A binder for this site on the DUF4326 domain-containing protein faces a mixed chemical problem. Lysines and arginines, which favor water or polar partners, lie among aromatic side chains and a glycine-rich loop that offers little but backbone. The binder here is an antibody Fv, with heavy (HC) and light (LC) chains each numbered sequentially. Every structure and outcome is a computed view of the interface, not a laboratory measurement.

Target: MTAVVNKHTHIKTPNDTYIGRGGKWGNPFVIGKDGDRNEVVRKYRCMITANDKLLADIHELKGRNLVCFCAPKLCHGDILKELADRS

Starting design: VH: QVQLVQSGAEVKKPGASVKVSCKASGYSFDWSFFHWVRQAPGQGLEWMGRILTDIGETKYAPRLQDRVTMTRDTSTSTVYMELSSLRSEDTAVYYCARDDYENEESDGPLAYWGQGTTVTVSS VL: DVVMTQSPLSLPVTLGQPASISCKSSQSLELFPGLYMLNWFQQRPGQSPRRLIYKASNLDSGVPDRFSGSGSGTDFTLKISRVEAEDVGVYYCMQSSYEGYTFGQGTRLEIK

This is the structural model for those sequences.
């Protein structure tokens, strides 16, 4: 139901939520500077699960298309989808 | 090369509105944050707000939220800032600026700036 | 709103000497251990602002390496190791850790 989609291939719908950098849900960790892809995603998980304010809003993502630059590669969107689906 | 080209200078009377445009080129316009920042003569920079292009979602500085409207036209790769109920203290240079989030390795806010648009509010 | 306070507001410097500009925030900019969304901009006379540094210490492409940024929590510093004539202008810090971005007042750097 909740989906992670790539902005470059996704056809825009009214059900889209931006999760990229600059936005509320963006991943501030950069591959190469802050670790490899796996390490960056683990850092994002640690950050968001410790952020009570963002966790209180996670339900807003449930059932939406989470628009990023990174899908289908592993990314912070996969963490957000996991948390949203549990909410 | 990323270019942000703004509309020309404006002279307005108190109580009027002004709409400034910022045309982006050399870059994808989709899913991008554009900001407006103003600078009164001899003063510092004031962030006015931002718009996310694809969905038109905005965030405005609380001081201005009752008077500012930001919009975009994706067909022309142009963002707009409209400021209503102008006062003399709104005399400033208005800049548009864009974040650098083109790919996973690009980073950071307000990476690219327009040339500025002078708005003069006088009787 | 997060208030950003710069000091000094006016900074006369002799050519070739170091310069240091302080920026303090009214609340911590730390989003995650070691992560601060603190940015520095330069505005030369008559020009648009130019970003120098993002995420407290990351130097933008094309910015001379005599510029550096450091800091943590609420206290941040921009340093110029050897001031050159082209460095004249106003320097601003800006926080983007929280919604409603805010700038410091600016520091005018001049050659004395």
């Amino acid at each position: 139901m909740t989906a992670v989609v790539n902005k470059h291939t996704h056809i825009k719908t009214p059900n889209d939520t931006y999760i990229g950098r600059g936005g509320k849900w963006g991943n501030p960790f950069v591959i190469g500077k802050d670790g490899d892809r796996n390490e960056v995603v683990r850092k994002y998980r640690c950050m968001i699960t410790a952020n009570d304010k963002l966790l209180a809003d996670i339900h807003e993502l449930k059932g939406r298309n989470l628009v990023c630059f990174c899908a289908p590669k592993l990314c912070h969107g996969d963490i957000l989808k996991e948390l949203a689906d549990r909410s | 090369q990323v270019q942000l080209v703004q509309s020309g200078a404006e002279v307005k009377k108190p109580g009027a509105s002004v709409k400034v445009s910022c045309k982006a080129s050399g870059y994808s316009f989709d899913w991008s944050f554009f900001h407006w920042v103003r600078q009164a003569p001899g003063q510092g920079l004031e962030w006015m707000g931002r718009i996310l292009t694809d969905i038109g979602e905005t965030k405005y500085a609380p001081r201005l939220q009752d008077r500012v409207t930001m919009t975009r036209d994706t067909s022309t790769s142009t963002v707009y800032m409209e400021l209503s109920s102008l006062r003399s203290e709104d005399t400033a240079v208005y800049y548009c600026a864009r974040d650098d989030y083109e790919n996973e390795e690009s980073d950071g806010p307000l990476a690219y700036w327009g040339q500025g648009t002078t708005v003069t509010v006088s009787s | 709103d997060v208030v950003m306070t710069q000091s000094p507001l006016s900074l006369p410097v002799t050519l070739g000497q170091p310069a240091s500009i302080s920026c303090k925030s009214s609340q911590s900019l730390e989003l995650f251990p070691g992560l601060y969304m603190l940015n520095w901009f330069q505005q030369r006379p008559g020009q648009s602002p130019r970003r120098l540094i993002y995420k407290a210490s990351n130097l933008d492409s094309g910015v001379p390496d005599r510029f550096s940024g450091s800091g943590s929590g609420t206290d941040f510093t921009l340093k110029i190791s050897r001031v050159e004539a082209e460095d004249v202008g106003v320097y601003y810090c800006m926080q983007s850790s929280y919604e409603g971005y805010t700038f410091g007042q600016g520091t005018r750097l001049e050659i004395k």

Initially, HC W31, HC F33 and HC L52 gather around target Y18, the third HC loop runs along target R21, and LC F32 and LC L35 cover target F29. Below, residues without a chain label belong to the target. Each mutant is made from and compared with the template, the best design so far.

## Mutant 1

HC E104V + LC L31W is predicted to make the binder far inferior to the starting template. HC E104 forms a salt bridge with R37 and a backbone hydrogen bond to R21, while LC L31 only grazes M47. The mutant cannot be placed reliably. Valine's lack of charge is a plausible cause, though the bulky tryptophan may contribute.

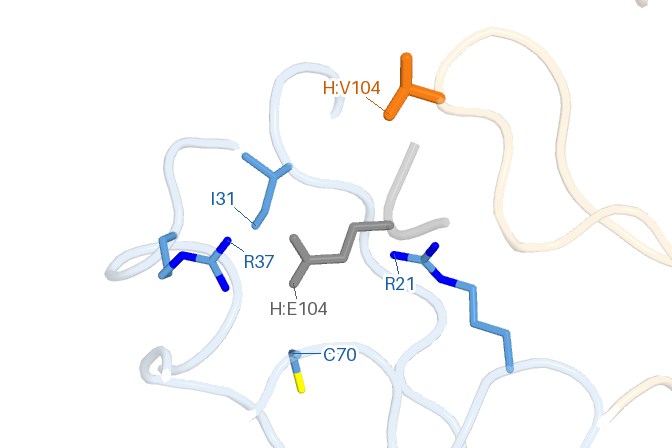
HC E104V overlaid on the template's pose, with the old side chain gray, the new one orange, and target R21, I31, R37 and C70 blue. In every panel, a dashed line is a polar contact in that particular model; a bond that most other predictions lack is treated as absent in the text.

## Mutant 2

The HC Y101H + HC A111D mutant is expected to bind much less strongly. In the template, HC Y101 lies against R21, G22 and F69, and HC A111 makes no lasting contact. No dependable complex emerges. Histidine may cover this surface poorly, or the new charge may disturb the binder's loop.

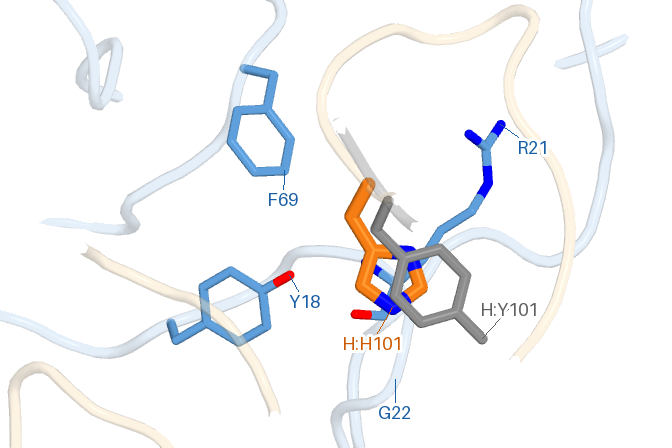
HC Y101H with target Y18, R21, G22 and F69.

## Mutant 3

With LC L35V + LC Y54R, the binder loses predicted affinity. The leucine rests on P28 and F29, and the tyrosine hydrogen-bonds to K33, but neither replacement keeps a steady contact. LC F32 also trades C46 for P28. Valine is probably too short, and arginine is an unlikely partner for a lysine.

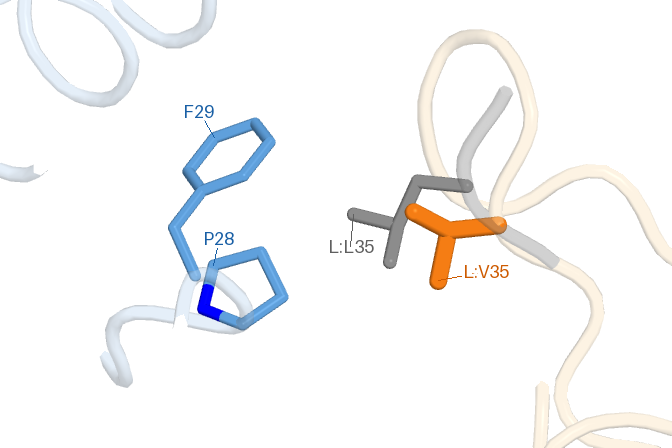
LC L35V with target P28 and F29.

## Mutant 4

HC D54G + HC A111L makes for a better binder in the prediction. Glycine gives up the aspartate's packing against K12 but retains the backbone hydrogen bond, and HC D30 gains a salt bridge to that lysine. Removing a side chain may let this pair form, although HC L111, which stays off the target, could help indirectly. This mutant becomes the template.

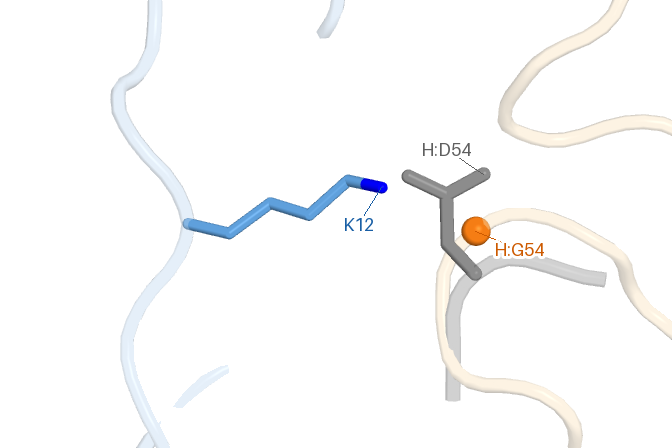
HC D54G with target K12.

## Mutant 5

The HC Y101F + HC L111E mutant shows poorer computed binding. Phenylalanine preserves the contacts with R21 and G22, HC position 111 remains off the target, and HC N103 even adds a backbone hydrogen bond to R21. The contacts do not explain the decline, which could reflect the missing hydroxyl or the added charge.

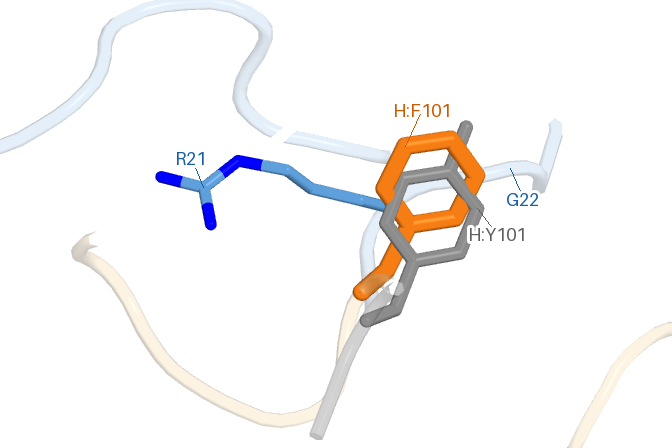
HC Y101F with target R21 and G22.

## Mutant 6

Set against the template, HC F33T + LC Y54E is far inferior in predicted binding. The substitutions remove a ring that spans Y18, G22 and G23 and the tyrosine that bonds to K33, and the mutant's placement is uncertain. A flat ring can lie closely on glycine backbone, a fit that threonine probably cannot reproduce.

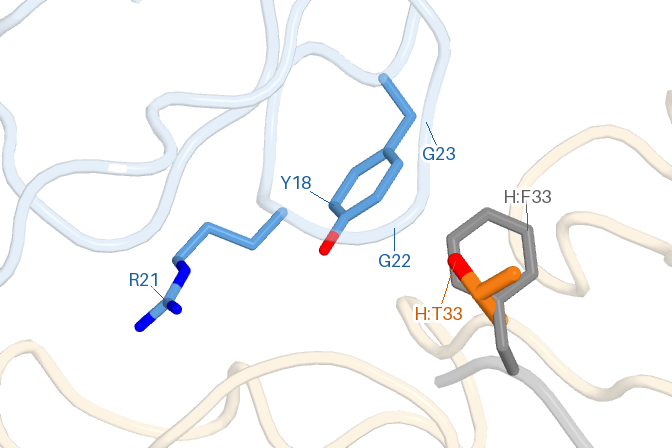
HC F33T with target Y18, R21, G22 and G23.

## Mutant 7

As modelled, HC E102D + HC N103S + LC L35I + LC Y36S makes the binder inferior to the template. HC position 102 stays peripheral, and HC position 103 exchanges contact with F69 for a backbone hydrogen bond to R21. LC I35 reaches F29 as well as P28, while LC position 36 engages nothing before or after. These contacts offer no clear cause.

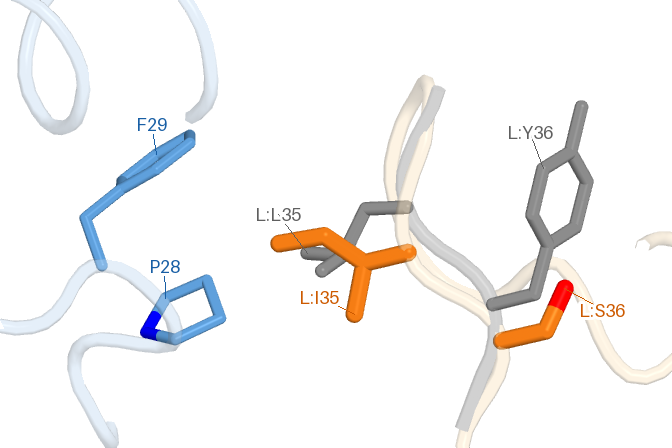
LC L35I + LC Y36S with target P28 and F29.

## Mutant 8

The HC E102D + HC N103S mutant is expected to bind about as strongly as the template, which is retained. The shorter acid brushes K7 and H8 instead of H8 and F69, and the serine again swaps F69 for R21. Since this pair is neutral alone, the loss in mutant 7 probably involves its LC substitutions.

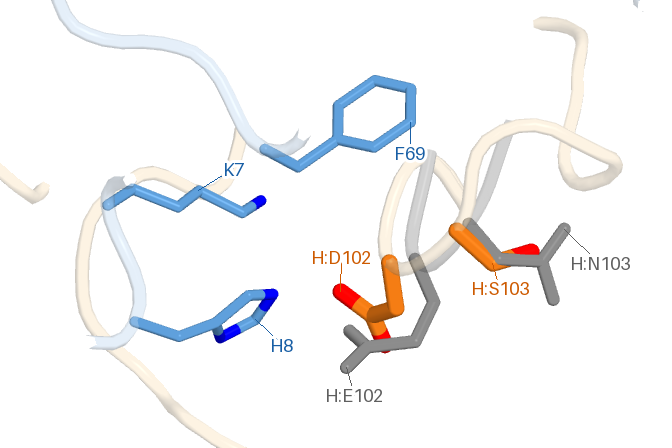
HC N103S + HC E102D with target K7, H8 and F69.

## Mutant 9

With HC W31I + HC F33N, predicted affinity falls steeply. HC W31 contacts K7, K12, Y18 and V67, and HC F33 extends that cover from Y18 onto G22 and G23. Without these rings, no convincing arrangement is found. The smaller replacements presumably bury too little of the tyrosine and the lysines' hydrocarbon stems.

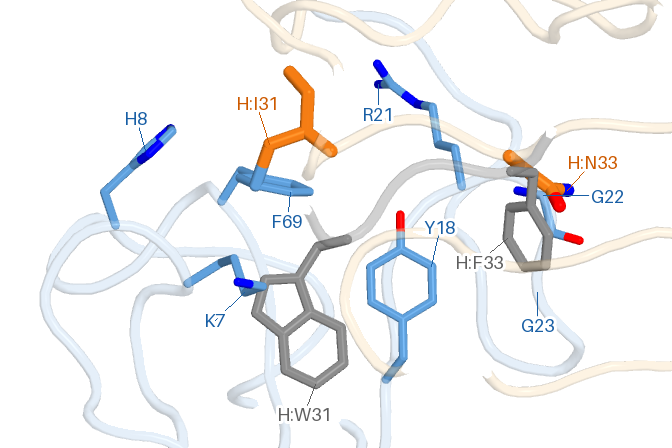
HC W31I + HC F33N with target K7, H8, Y18, R21, G22, G23 and F69.

## Mutant 10

HC D99E + HC Y101F + HC E104D + LC L35R makes for a much worse modelled binder. In the template, HC D99 skims G22, HC Y101 covers R21 and G22, HC E104 pairs with R37, and LC L35 meets P28. The new contacts cannot be assigned. Aspartate may fall short of R37, and arginine may suit the nonpolar proline poorly, but neither effect is isolated.

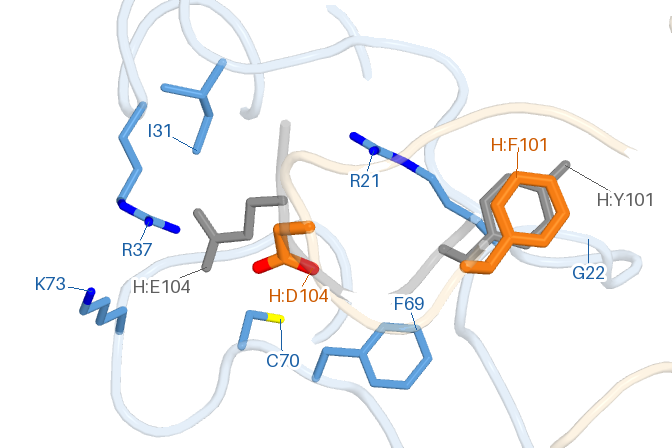
HC E104D + HC Y101F with target R21, G22, I31, R37, F69, C70 and K73.

## Mutant 11

The HC S28L + HC D30T + HC W31L + HC F33L mutant shows far poorer predicted binding. HC S28 has no stable contact to lose, but the other substitutions remove the salt bridge to K12 and both rings on Y18. No reliable geometry results, suggesting that hydrophobic character alone cannot replace this loop's shape and charge.

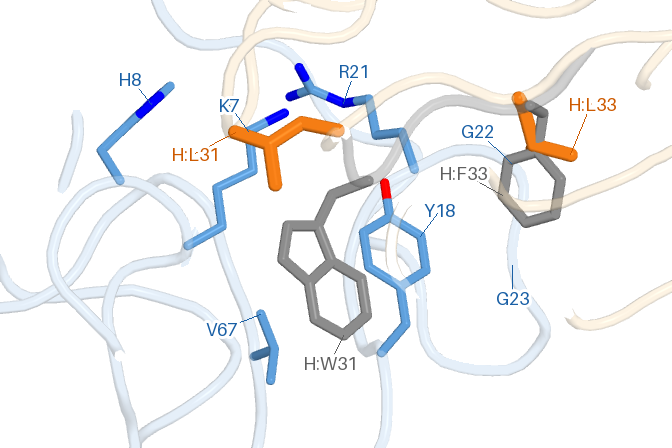
HC W31L + HC F33L overlaid on the template's pose, with target K7, H8, Y18, R21, G22, G23 and V67.

## Mutant 12

Compared with the template, HC F33S + HC S106Y is computed to be far inferior. HC F33 covers Y18, G22 and G23, and HC S106 makes a backbone hydrogen bond to R21. The mutant's position is unresolved. Losing the ring fits the earlier pattern, though tyrosine may also crowd R21.

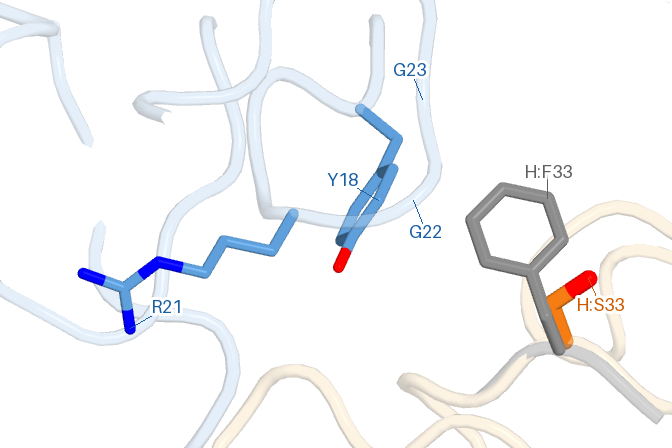
HC F33S overlaid on the template's pose, with target Y18, R21, G22 and G23.

## Mutant 13

HC S32Q + HC N103D + LC G34N + LC Y36H is predicted to make the binder superior to the template. HC Q32 just reaches K7, HC D103 leaves F69 for a backbone hydrogen bond to R21, and both LC positions stay off the target. Serine makes that bond without benefit in mutant 8, so any help from aspartate may lie in its charge. All four substitutions enter the template, their separate contributions unknown.

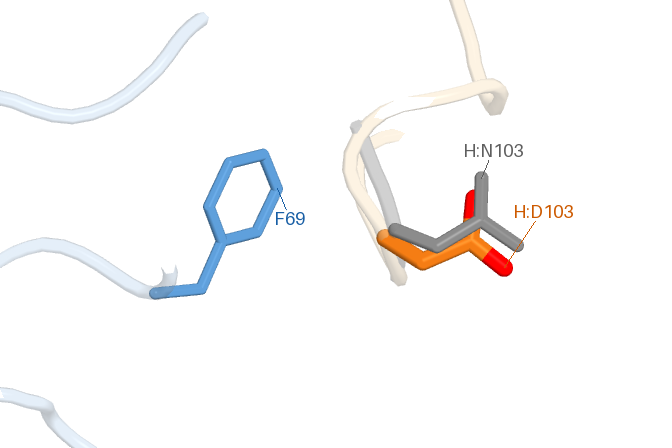
HC N103D with target F69.

## Mutant 14

The LC E30Q + LC Y101D mutant is expected to bind about as strongly as the template. Neither position holds a contact with the target before or after, consistent with the lack of effect. The template is unchanged.

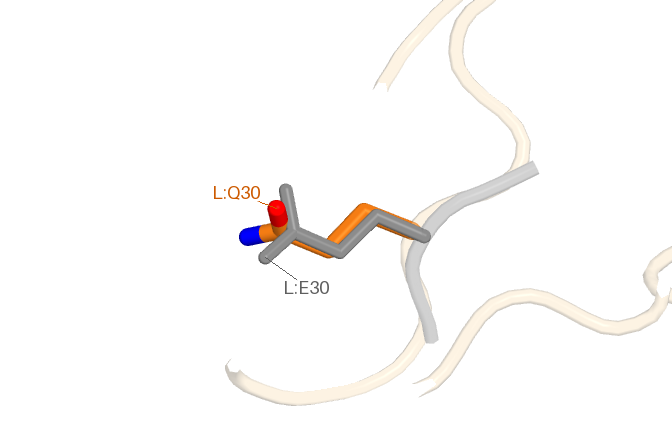
LC E30Q, with no target residue near enough to draw.

## Mutant 15

With LC S97N + LC Y101D, the binder gains predicted affinity. Neither position engages the target, but LC Y98 now settles onto G23 and K24, while LC M37 leaves P28. The effect seems indirect, perhaps a reshaping of the loop. Mutant 14 points toward LC S97N as the cause, although it is never tested alone. Both substitutions enter the template.

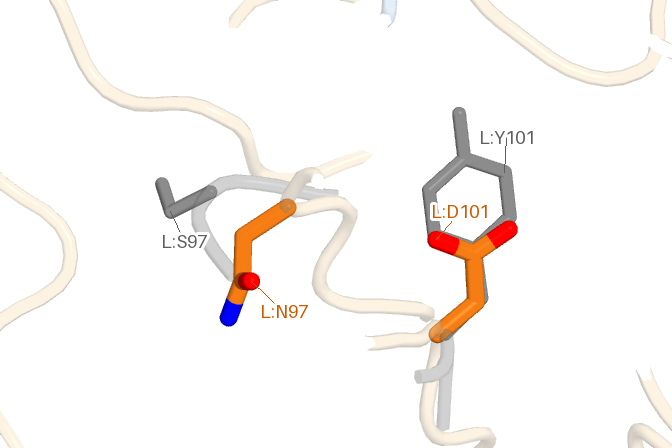
LC S97N + LC Y101D, with no target residue near enough to draw.

## Mutant 16

HC E104I + LC K55F makes for a far worse binder in the prediction. HC E104 bonds to R21, pairs with R37 and lies against F69 and C70, whereas isoleucine merely brushes I31 and R37. Phenylalanine cannot donate the lysine's hydrogen bond to the P28 backbone. HC S106 also releases R21 and HC D107 leaves V30, suggesting that the lost polar anchors support neighboring contacts. The template stands.

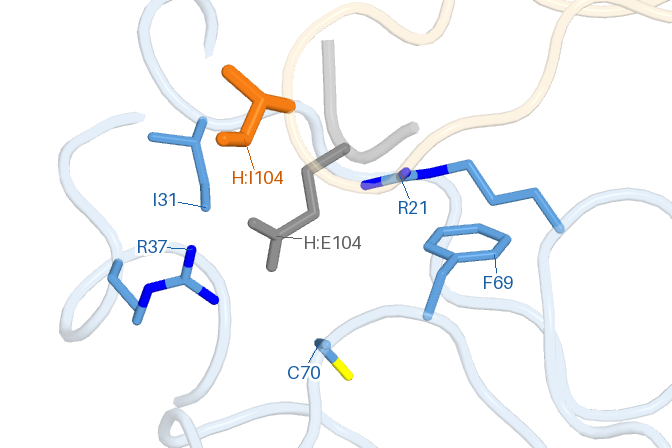
HC E104I with target R21, I31, R37, F69 and C70.

## The final design

Mutant 15 is the best overall, with far better predicted binding than the start. It carries HC S32Q + HC D54G + HC N103D + HC A111L and LC G34N + LC Y36H + LC S97N + LC Y101D.

Final design: VH: QVQLVQSGAEVKKPGASVKVSCKASGYSFDWQFFHWVRQAPGQGLEWMGRILTGIGETKYAPRLQDRVTMTRDTSTSTVYMELSSLRSEDTAVYYCARDDYEDEESDGPLLYWGQGTTVTVSS VL: DVVMTQSPLSLPVTLGQPASISCKSSQSLELFPNLHMLNWFQQRPGQSPRRLIYKASNLDSGVPDRFSGSGSGTDFTLKISRVEAEDVGVYYCMQSNYEGDTFGQGTRLEIK

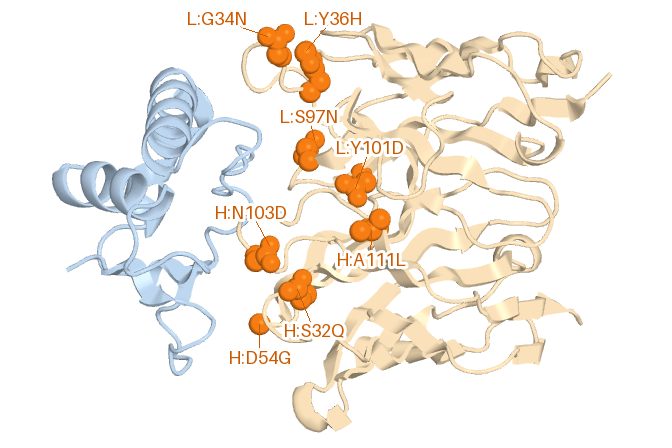
The final complex, with the target pale blue, the binder pale orange, and side chains that differ from the start as orange spheres.

The predictions favor broad aromatic side chains over Y18 and the glycine-rich loop, supplied by HC W31, HC F33, HC Y101 and LC Y98. They favor acids that reach the basic residues, HC E104 for R37 and HC D30 for K12, along with backbone hydrogen bonds from HC G54 to K12 and from HC D103, HC E104 and HC S106 to R21. Around P28 and F29 they favor nonpolar LC F32 and LC L35, flanked by the hydrogen-bonding LC Y54 and LC K55.

Because substitutions come in groups, individual preferences remain inferences. The predictions argue against shrinking the rings at HC positions 31 and 33, replacing HC E104 or HC Y101, placing an acid at HC position 111, or shortening or charging LC L35. The modelled gains come from keeping these anchors and adjusting the residues around them.